The target is the Tail protein.

Target sequence: MPKAGITRNWRGYLAVTKLYEVQEAVYRRLTSDTALMPMIKGVYDYVPEKTLLPYVTFSRVYSEPFETKTSTGEIVTLTLDVFSEAKGKKESIHILKQIEASLTPELEVEGAFLMDQSVVSREVQEIAESLYQATIEYKIKLDWSE

Starting binder sequence: MRIDLKDERGRYRPVEPSEVDSVEPANPSNPSASGENVNDGDIVTFEGQRYEVEVFSDKKARAFLLQ

In silico complex, binder last:
């Protein structure tokens, strides 16, 4: 009985957030990137105690609904943080650049049509002695009226 | 630019502007650059079918099958 993959074929009843699907799509893209993964200890939603640096984490996933004449969906804002203890900003910037390269091809979000995907901002700063944080923020506009 | 053509069953097929058969500009005074992009509201013909274009950015559009 293939009920585990229940297909949502009814229009209008798919009007539920795709926050998890967006995060999962990003997670799969980053953890499959053979250039990125050797640069970091892992990609985390929850950061375990004693996690070694450098690593990437999902710091914020936020959305707001929208509707147009042809679309019903949401605009997801997704923020990724890189933490590094290497001296200077070089390591954190290099990791951020690889994250952006990894996410440049269009994401495939289960159950939605991706209308637009863009970088909102990038930032790198020393947040404590010998601790650097790089942040990249994406906006991902989805239509899931189908 | 990627144009996702949406058929009557809701399935998407990606194409490039250079792959469409023809473009009827929504605004004849400001037509798209042939083979490089399409404008919002343009009608593209692909494989004998006409589609109305919805542009999201300079890199991404969708087009709905016209009947």
């Amino acid at each position: 009985m293939p009920k585990a993959g229940i297909t949502r074929n009814w229009r209008g009843y798919l009007a539920v957030t795709k926050l998890y699907e967006v995060q999962e799509a990003v997670y799969r893209r980053l953890t499959s990137d053979t250039a990125l993964m050797p640069m970091i200890k892992g990609v985390y939603d929850y950061v375990p105690e004693k996690t070694l640096l450098p690593y990437v984490t999902f710091s914020r996933v936020y959305s707001e609904p929208f509707e147009t004449k042809t679309s019903t969906g949401e605009i997801v804002t997704l923020t990724l943080d890189v933490f590094s203890e290497a001296k200077g900003k070089k390591e954190s910037i290099h990791i951020l650049k690889q994250i952006e390269a990894s996410l440049t091809p269009e994401l495939e979000v289960e159950g939605a049509f991706l209308m637009d995907q863009s970088v909102v901002s990038r930032e790198v700063q020393e947040i404590a002695e010998s601790l650097y944080q790089a942040t990249i923020e994406y906006k991902i506009k989805l239509d899931w009226s189908e | 630019m990627r144009i996702d053509l949406k058929d009557e069953r809701g399935r998407y097929r990606p194409v490039e502007p250079s792959e469409v058969d023809s473009v009827e500009p929504a605004n004849p005074s400001n037509p798209s650059a042939s083979g490089e992009n399409v404008n919002d509201g343009d009608i593209v013909t692909f494989e004998g079918q006409r589609y109305e274009v919805e542009v999201f950015s300079d890199k991404k559009a969708r087009a709905f099958l016209l009947q």

All structures and binding outcomes here are computed predictions, and none was measured in an assay.

Trial 1 makes the replacements K6R and Y12K in the starting binder. K6 has no lasting target contact, while Y12 rests against the target's F113. Is the pair likely to strengthen binding?

Prediction: No, it probably weakens it greatly, and no reliable bound arrangement emerges. Lysine may be a poor substitute for an aromatic ring beside F113, though K6R could also contribute.

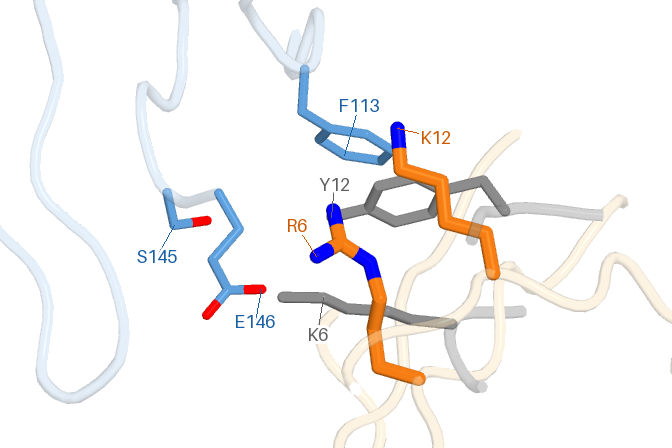
K6R and Y12K near the target's F113, S145 and E146, with old side chains gray, new ones orange and target residues blue. In every panel, a dashed line is a polar contact in that particular model; some don't hold up in repeat predictions, and the text doesn't count them.

Trial 2 tries D4Y and E19K. The binder's D4 touches the target's F113 and lies near the like-charged E106; E19 makes no regular contact. Is the predicted effect on affinity enhancing, neutral or detrimental?

Prediction: Neutral. Y4 keeps the F113 contact without the charge clash, and the binder's K60 gains a hydrogen bond to the target's L114 backbone. With K19 off the interface, these changes bring no clear benefit, and the starting design remains the running best.

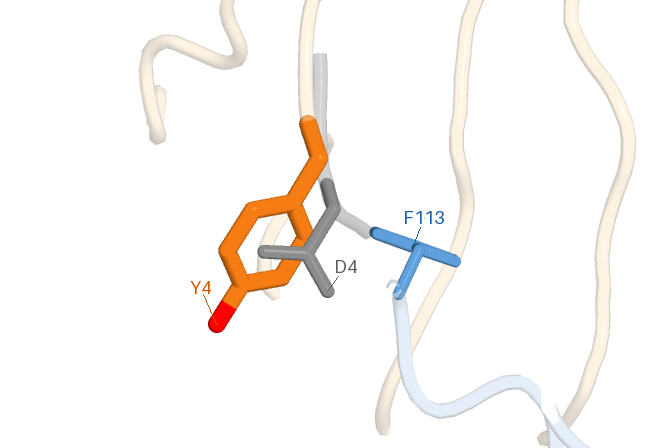
D4Y beside the target's F113.

Trial 3 combines M1L, D4Y and G10H. Of the old residues, only D4 engages the target, at F113 and near E106. Does this make a better binder in the model?

Prediction: Yes, it does, and all three replacements carry forward. The binder shifts, with Y4 against F113 and L1 making no contact. H10 touches and hydrogen-bonds to the target's W10, and its backbone pairs with that of E146. The binder's K6 now bonds to the target's T70 backbone and forms a salt bridge with D143, and its R11 meets E146, while its E54 loses a hydrogen bond to T70. The wider interface plausibly explains the gain, though no replacement is tested alone.

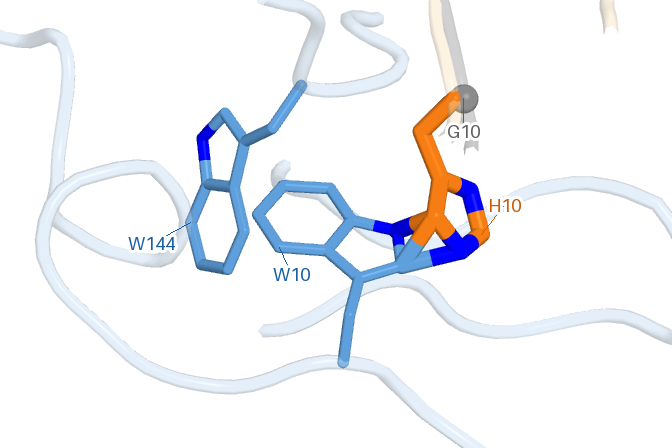
G10H near the target's W10 and W144, with the old binder overlaid on the new pose.

Trial 4 introduces H10Q, R11Y and F56L. The binder's H10 engages the target's W10 and E146, its R11 touches E146, and its F56 covers F113 and M115. Is stronger binding likely?

Prediction: No, it is probably much weaker, with no dependable placement on the target. Removing a positive charge beside E146 and the histidine ring beside W10 may both be costly.

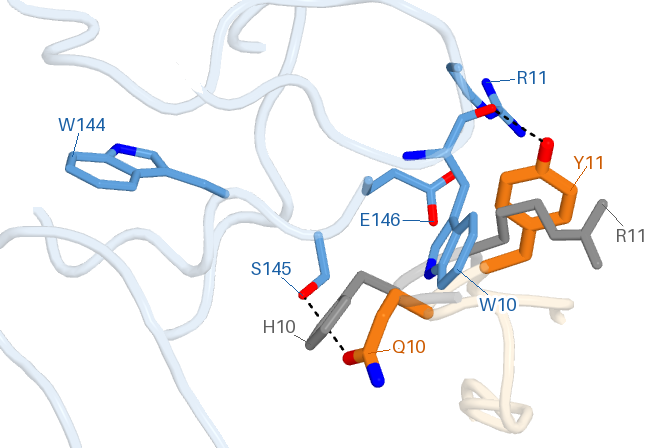
H10Q and R11Y near the target's W10, W144 and E146.

Trial 5 tests H10A, Y12V and F64R. H10 contacts the target's W10 and E146, and F64 lies against T70. Y12 touches F113, D143 and S145, hydrogen-bonding to D143. Would the modelled effect be enhancing, neutral or detrimental?

Prediction: Strongly detrimental. The model cannot settle on a complex. Three rings disappear together, so lost surface contact is a reasonable explanation.

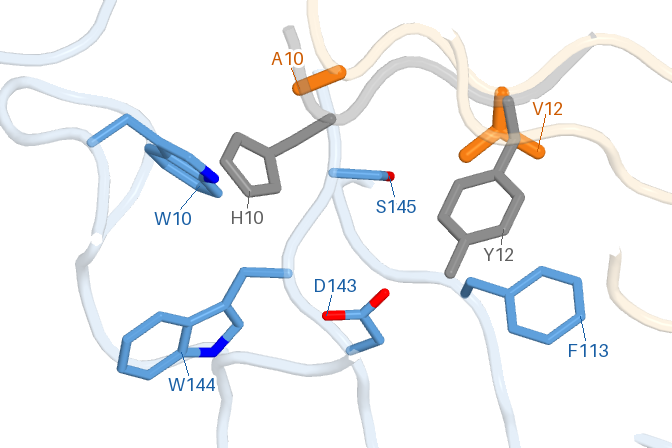
H10A and Y12V overlaid on the earlier pose, near the target's W10, F113 and D143.

Trial 6 makes Y4V, R11K and F64Q, whose original residues touch the target's F113, E146 and T70, respectively. Is the result expected to be a better binder?

Prediction: No, a far worse one, with an uncertain binding position. Lysine preserves the charge at position 11, but valine and glutamine offer less nonpolar surface than the rings they replace, which may matter.

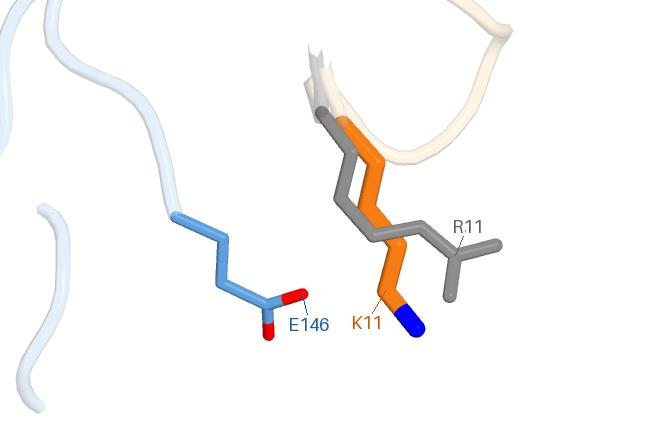
R11K overlaid on the earlier pose, beside the target's E146.

Trial 7 changes one binder strand with K60R, R62L and F64I. K60 forms a salt bridge with the target's E106 and bonds to the L114 backbone. R62 hydrogen-bonds to T70 and S71 and pairs with D143. Both touch F113, and F64 touches T70. Are these replacements likely to tighten binding?

Prediction: No, they probably loosen it severely, leaving no credible complex. Leucine cannot supply arginine's charge or side-chain hydrogen bonds, although its share of the loss is unknown.

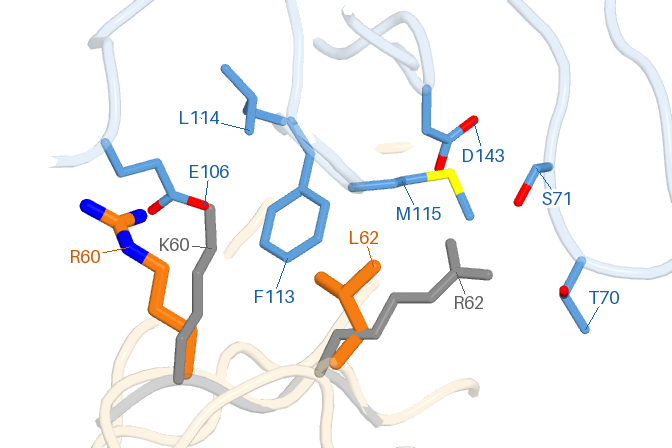
R62L and K60R overlaid on the earlier pose, near the target's T70, S71, E106, F113 and D143.

Trial 8 tries K6F, R11E and F56M. The binder's K6 bonds to the target's T70 and D143, its R11 touches E146, and its F56 meets F113 and M115. How should the predicted effect on affinity be classified?

Prediction: Highly detrimental, with no trustworthy docking. Losing the D143 salt bridge while placing a negative charge near E146 would be expected to suit this acidic patch poorly.

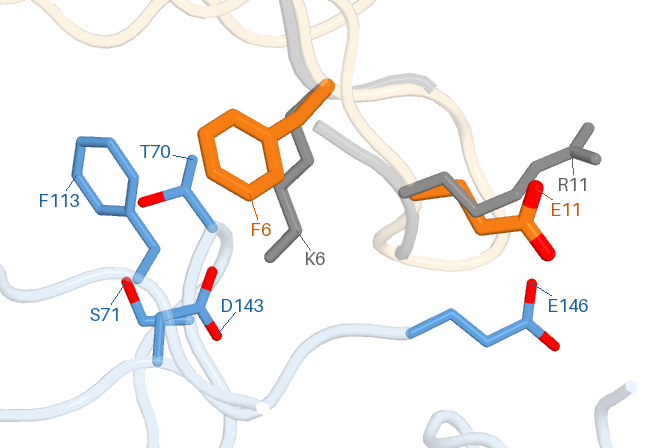
K6F and R11E overlaid on the earlier pose, near the target's T70, D143 and E146.

Trial 9 combines H10A and Y12V with V20L. H10 engages the target's W10 and E146, Y12 engages F113, D143 and S145, and V20 sits in a loop without target contacts. Does the model find a better binder?

Prediction: No, a much worse one that it cannot place reliably. F64 is intact here, unlike in trial 5, so suspicion falls on the shared H10A and Y12V pair.

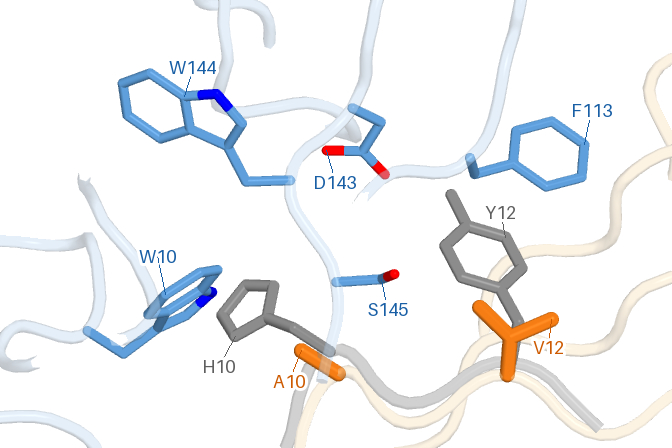
H10A and Y12V superimposed on the earlier pose, beside the target's W10, F113 and D143.

Trial 10 introduces E19Q, E36D and F56V. E19 and E36 are loop residues with no persistent contacts, while F56 lies against the target's F113 and M115. Is binding likely to strengthen?

Prediction: Yes, likely, and this becomes the running best. V56 only grazes M115, and the loop replacements stay clear of the target. The binder's R62 now reaches M115 and its R11 forms a salt bridge with E146, though H10 no longer lies against the target's W10. A smaller residue at 56 may let its neighbors settle differently, but the loop changes could also contribute.

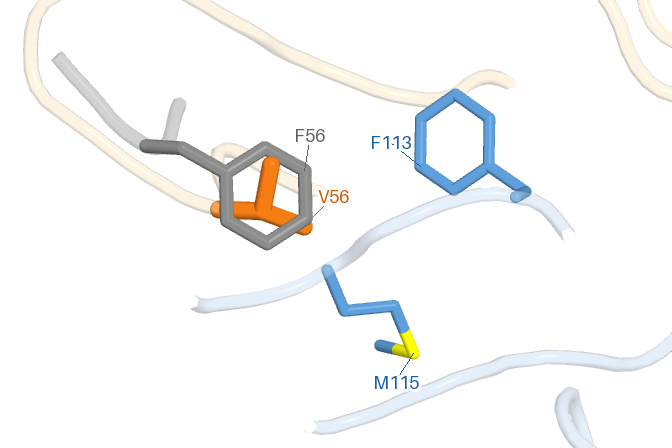
F56V beside the target's F113 and M115.

Trial 11 makes S18N and L66I, at binder loop positions that have no regular contact with the target. Is the computed effect enhancing, neutral or detrimental?

Prediction: Sharply detrimental. No convincing complex forms, and the contacts do not explain why.

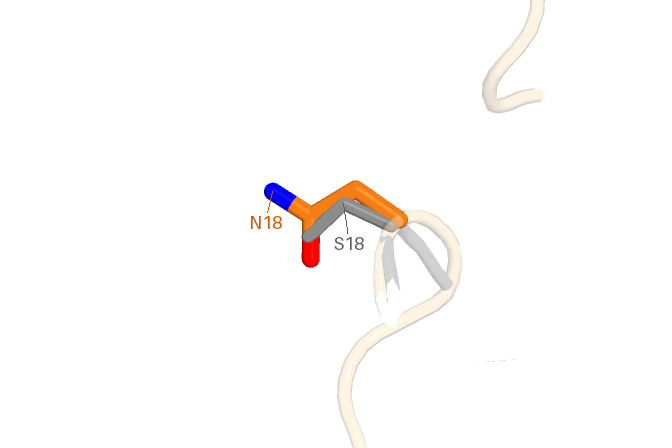
S18N overlaid on the earlier pose, with no target residue close enough to show.

Trial 12 tests S18N and L66I together with I43V, in a binder strand. None of the old residues steadily touches the target. Is this predicted to be a better binder?

Prediction: No, a far worse one, again without a reliable pose. I43V does not rescue the pair, which might disturb the binder's own fold.

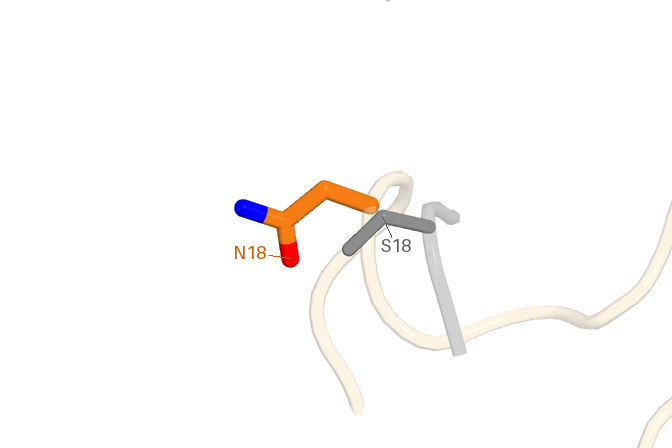
S18N, with no target residue within view.

Trial 13 tries K6E, R9K and F64M. K6 bonds to the target's T70 and D143, R9 brushes Y13 and E146, and F64 rests on T70. Is tighter binding likely?

Prediction: No, it is probably far weaker, and the binder's placement is unresolved. Glutamate at position 6 could turn attraction to D143 into repulsion, though the other replacements are not cleared.

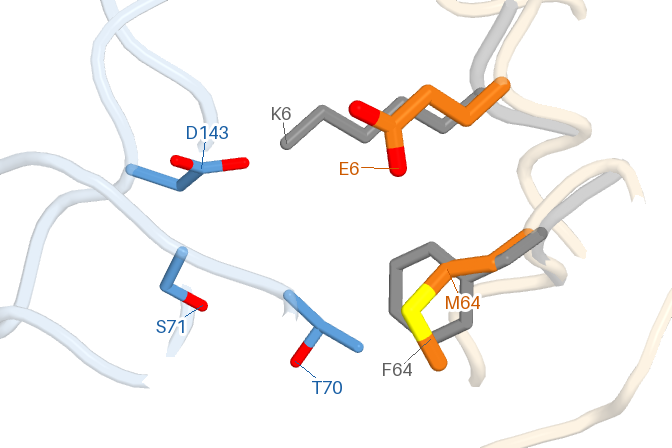
K6E and F64M overlaid on the earlier pose, near the target's T70, S71 and D143.

Trial 14 combines R9G, Y12V and E47K. R9 lightly contacts the target's Y13 and E146, Y12 touches F113 and S145 and bonds to D143, and E47 has no target partner. Is the expected effect enhancing, neutral or detrimental?

Prediction: Strongly detrimental, with no well-defined complex. Y12V now accompanies a large loss even with H10 retained, suggesting that the tyrosine matters.

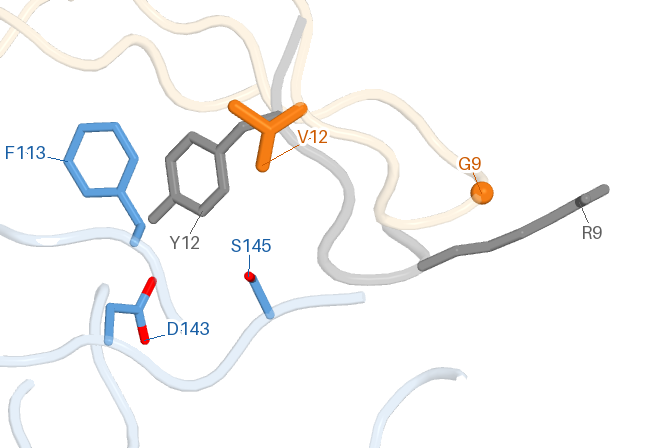
Y12V and R9G overlaid on the earlier pose, near the target's F113, D143 and S145.

Trial 15 makes V20I and A26S, both in binder loops without lasting target contacts. Do they make a better binder in the model?

Prediction: Yes, they do, and both join the running best. Neither new residue engages the target. Elsewhere, the binder's E54 regains its hydrogen bond to T70 and V56 sits more fully against M115, while its R11 loses the E146 salt bridge. Any benefit appears indirect.

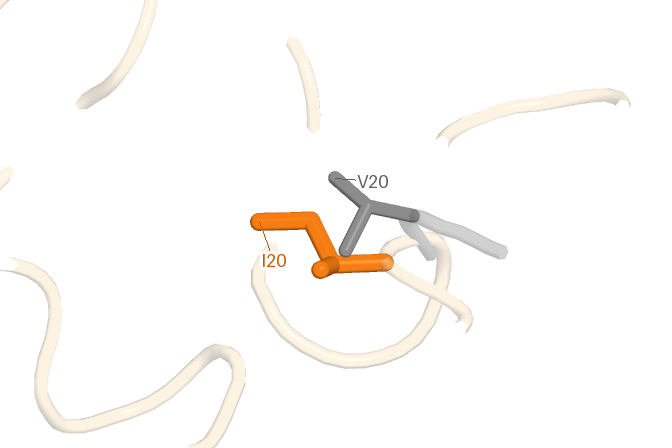
V20I, with no target residue near enough to draw.

Trial 16 introduces S57G, K60R and F64E. S57 touches the target's D116, K60 engages E106, F113 and L114, and F64 touches T70. Are these likely to strengthen binding?

Prediction: No, they probably weaken it greatly, and no pose is dependable. Glycine may loosen the strand, arginine may fit less well than lysine, and glutamate removes the ring beside T70.

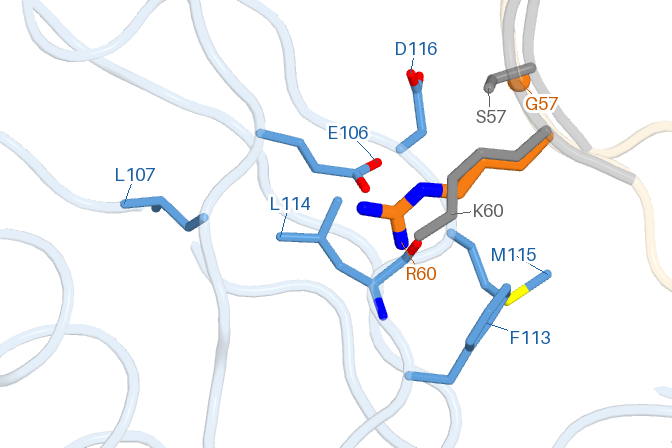
K60R and S57G overlaid on the earlier pose, near the target's E106, F113, L114 and D116.

Trial 17 tests Y4L, Y12F and R62H. All three old residues touch the target's F113. Y12 also meets S145 and bonds to D143, while R62 bonds to T70, S71 and D143. How would the modelled change in affinity be classified?

Prediction: Severely detrimental, with no reliable docking. Phenylalanine lacks tyrosine's hydroxyl, and histidine is shorter than arginine and mostly uncharged, so D143 may lose polar partners.

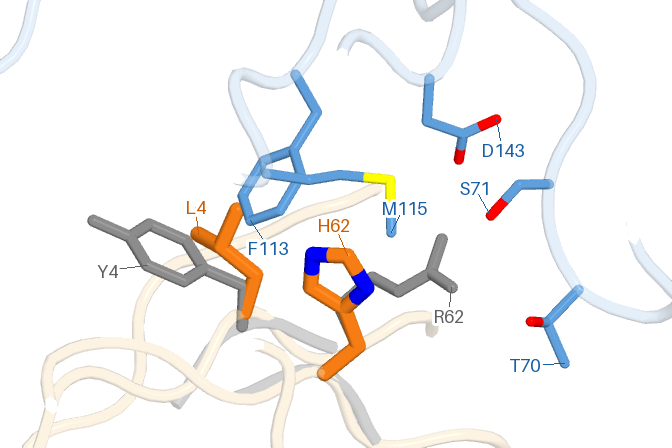
R62H and Y4L overlaid on the earlier pose, near the target's T70, S71, F113 and D143.

Trial 18 tries H10V, R11N and K60M. The binder's H10 now touches the target's Y13 and pairs with the E146 backbone, its R11 meets E146, and its K60 engages E106, F113 and L114. Is a better binder predicted?

Prediction: No, a much worse one, whose position remains uncertain. Methionine resembles lysine in length but cannot form the E106 salt bridge, one of several possible causes.

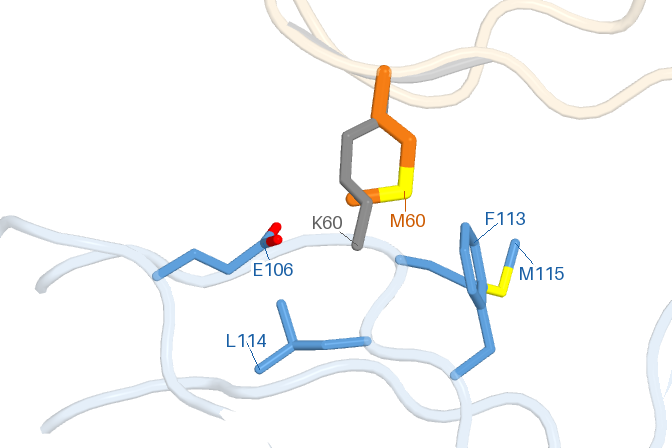
K60M overlaid on the earlier pose, near the target's E106, F113 and L114.

Trial 19 combines K6F, R9Q and Y12W. K6 bonds to the target's T70 and D143, R9 skims E146, and Y12 touches F113 and S145 and bonds to D143. Is binding likely to improve?

Prediction: No, it probably weakens greatly, and the binder shifts. W12 still touches F113 and S145 but hydrogen-bonds to S145 instead of D143. F6 only brushes S145 and E146, and Q9 has no steady partner. The binder's H10 and R11 lose their hold on the target's Y13 and E146. Keeping a ring on F113 appears insufficient when the surrounding contacts go.

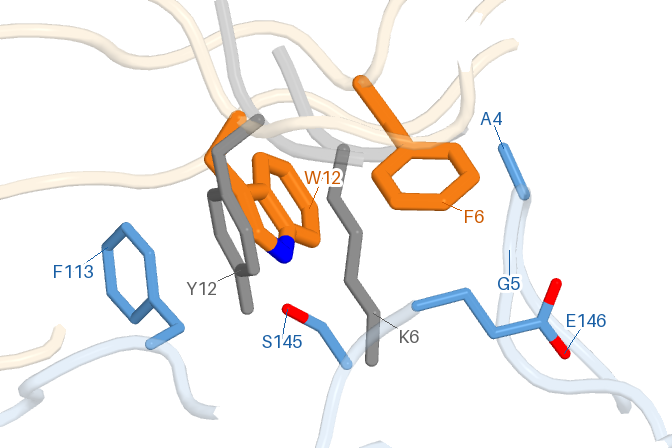
Y12W and K6F near the target's F113, S145 and E146, with the old binder overlaid on the new pose.

The best design overall comes from trial 15 and carries M1L, D4Y, G10H, E19Q, V20I, A26S, E36D and F56V. It is predicted to bind far better than the start, with a confidently modelled interface.

Final binder sequence: LRIYLKDERHRYRPVEPSQIDSVEPSNPSNPSASGDNVNDGDIVTFEGQRYEVEVVSDKKARAFLLQ

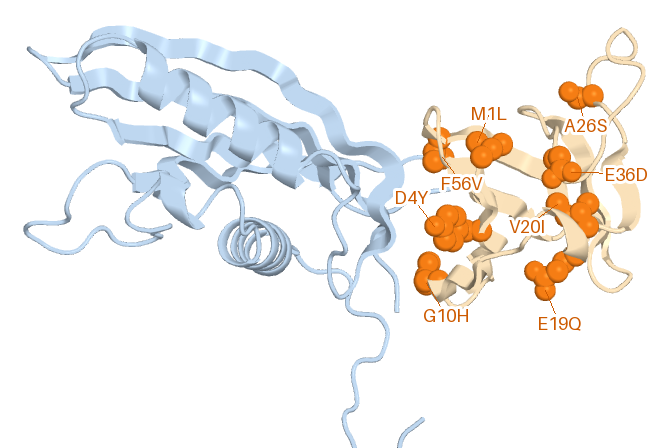
The final complex, with the target pale blue, the binder pale orange and changed side chains as orange spheres.

The predictions favor a binder that surrounds the target's F113 with aromatic rings and long side chains, here Y4, Y12, K60 and R62. They also favor positive charges facing the target's acidic residues: K6 and R62 at D143, K60 at E106, and R11 near E146. The binder's Y12 supplies a hydroxyl for D143, and its H10 offers a ring to Y13 while pairing its backbone with E146. Around the target's T70, the favored arrangement combines hydrogen bonds from K6, E54 and R62 with the ring of F64. Small side chains suffice at binder positions 56 and 57, against M115 and D116.

The predictions argue against removing or reversing those positive charges, or giving up the rings at 4, 10, 12 and 64. Even conservative replacements away from the interface, such as S18N with L66I, can be costly in the model. Because every trial changes several residues, these preferences are inferred from combinations.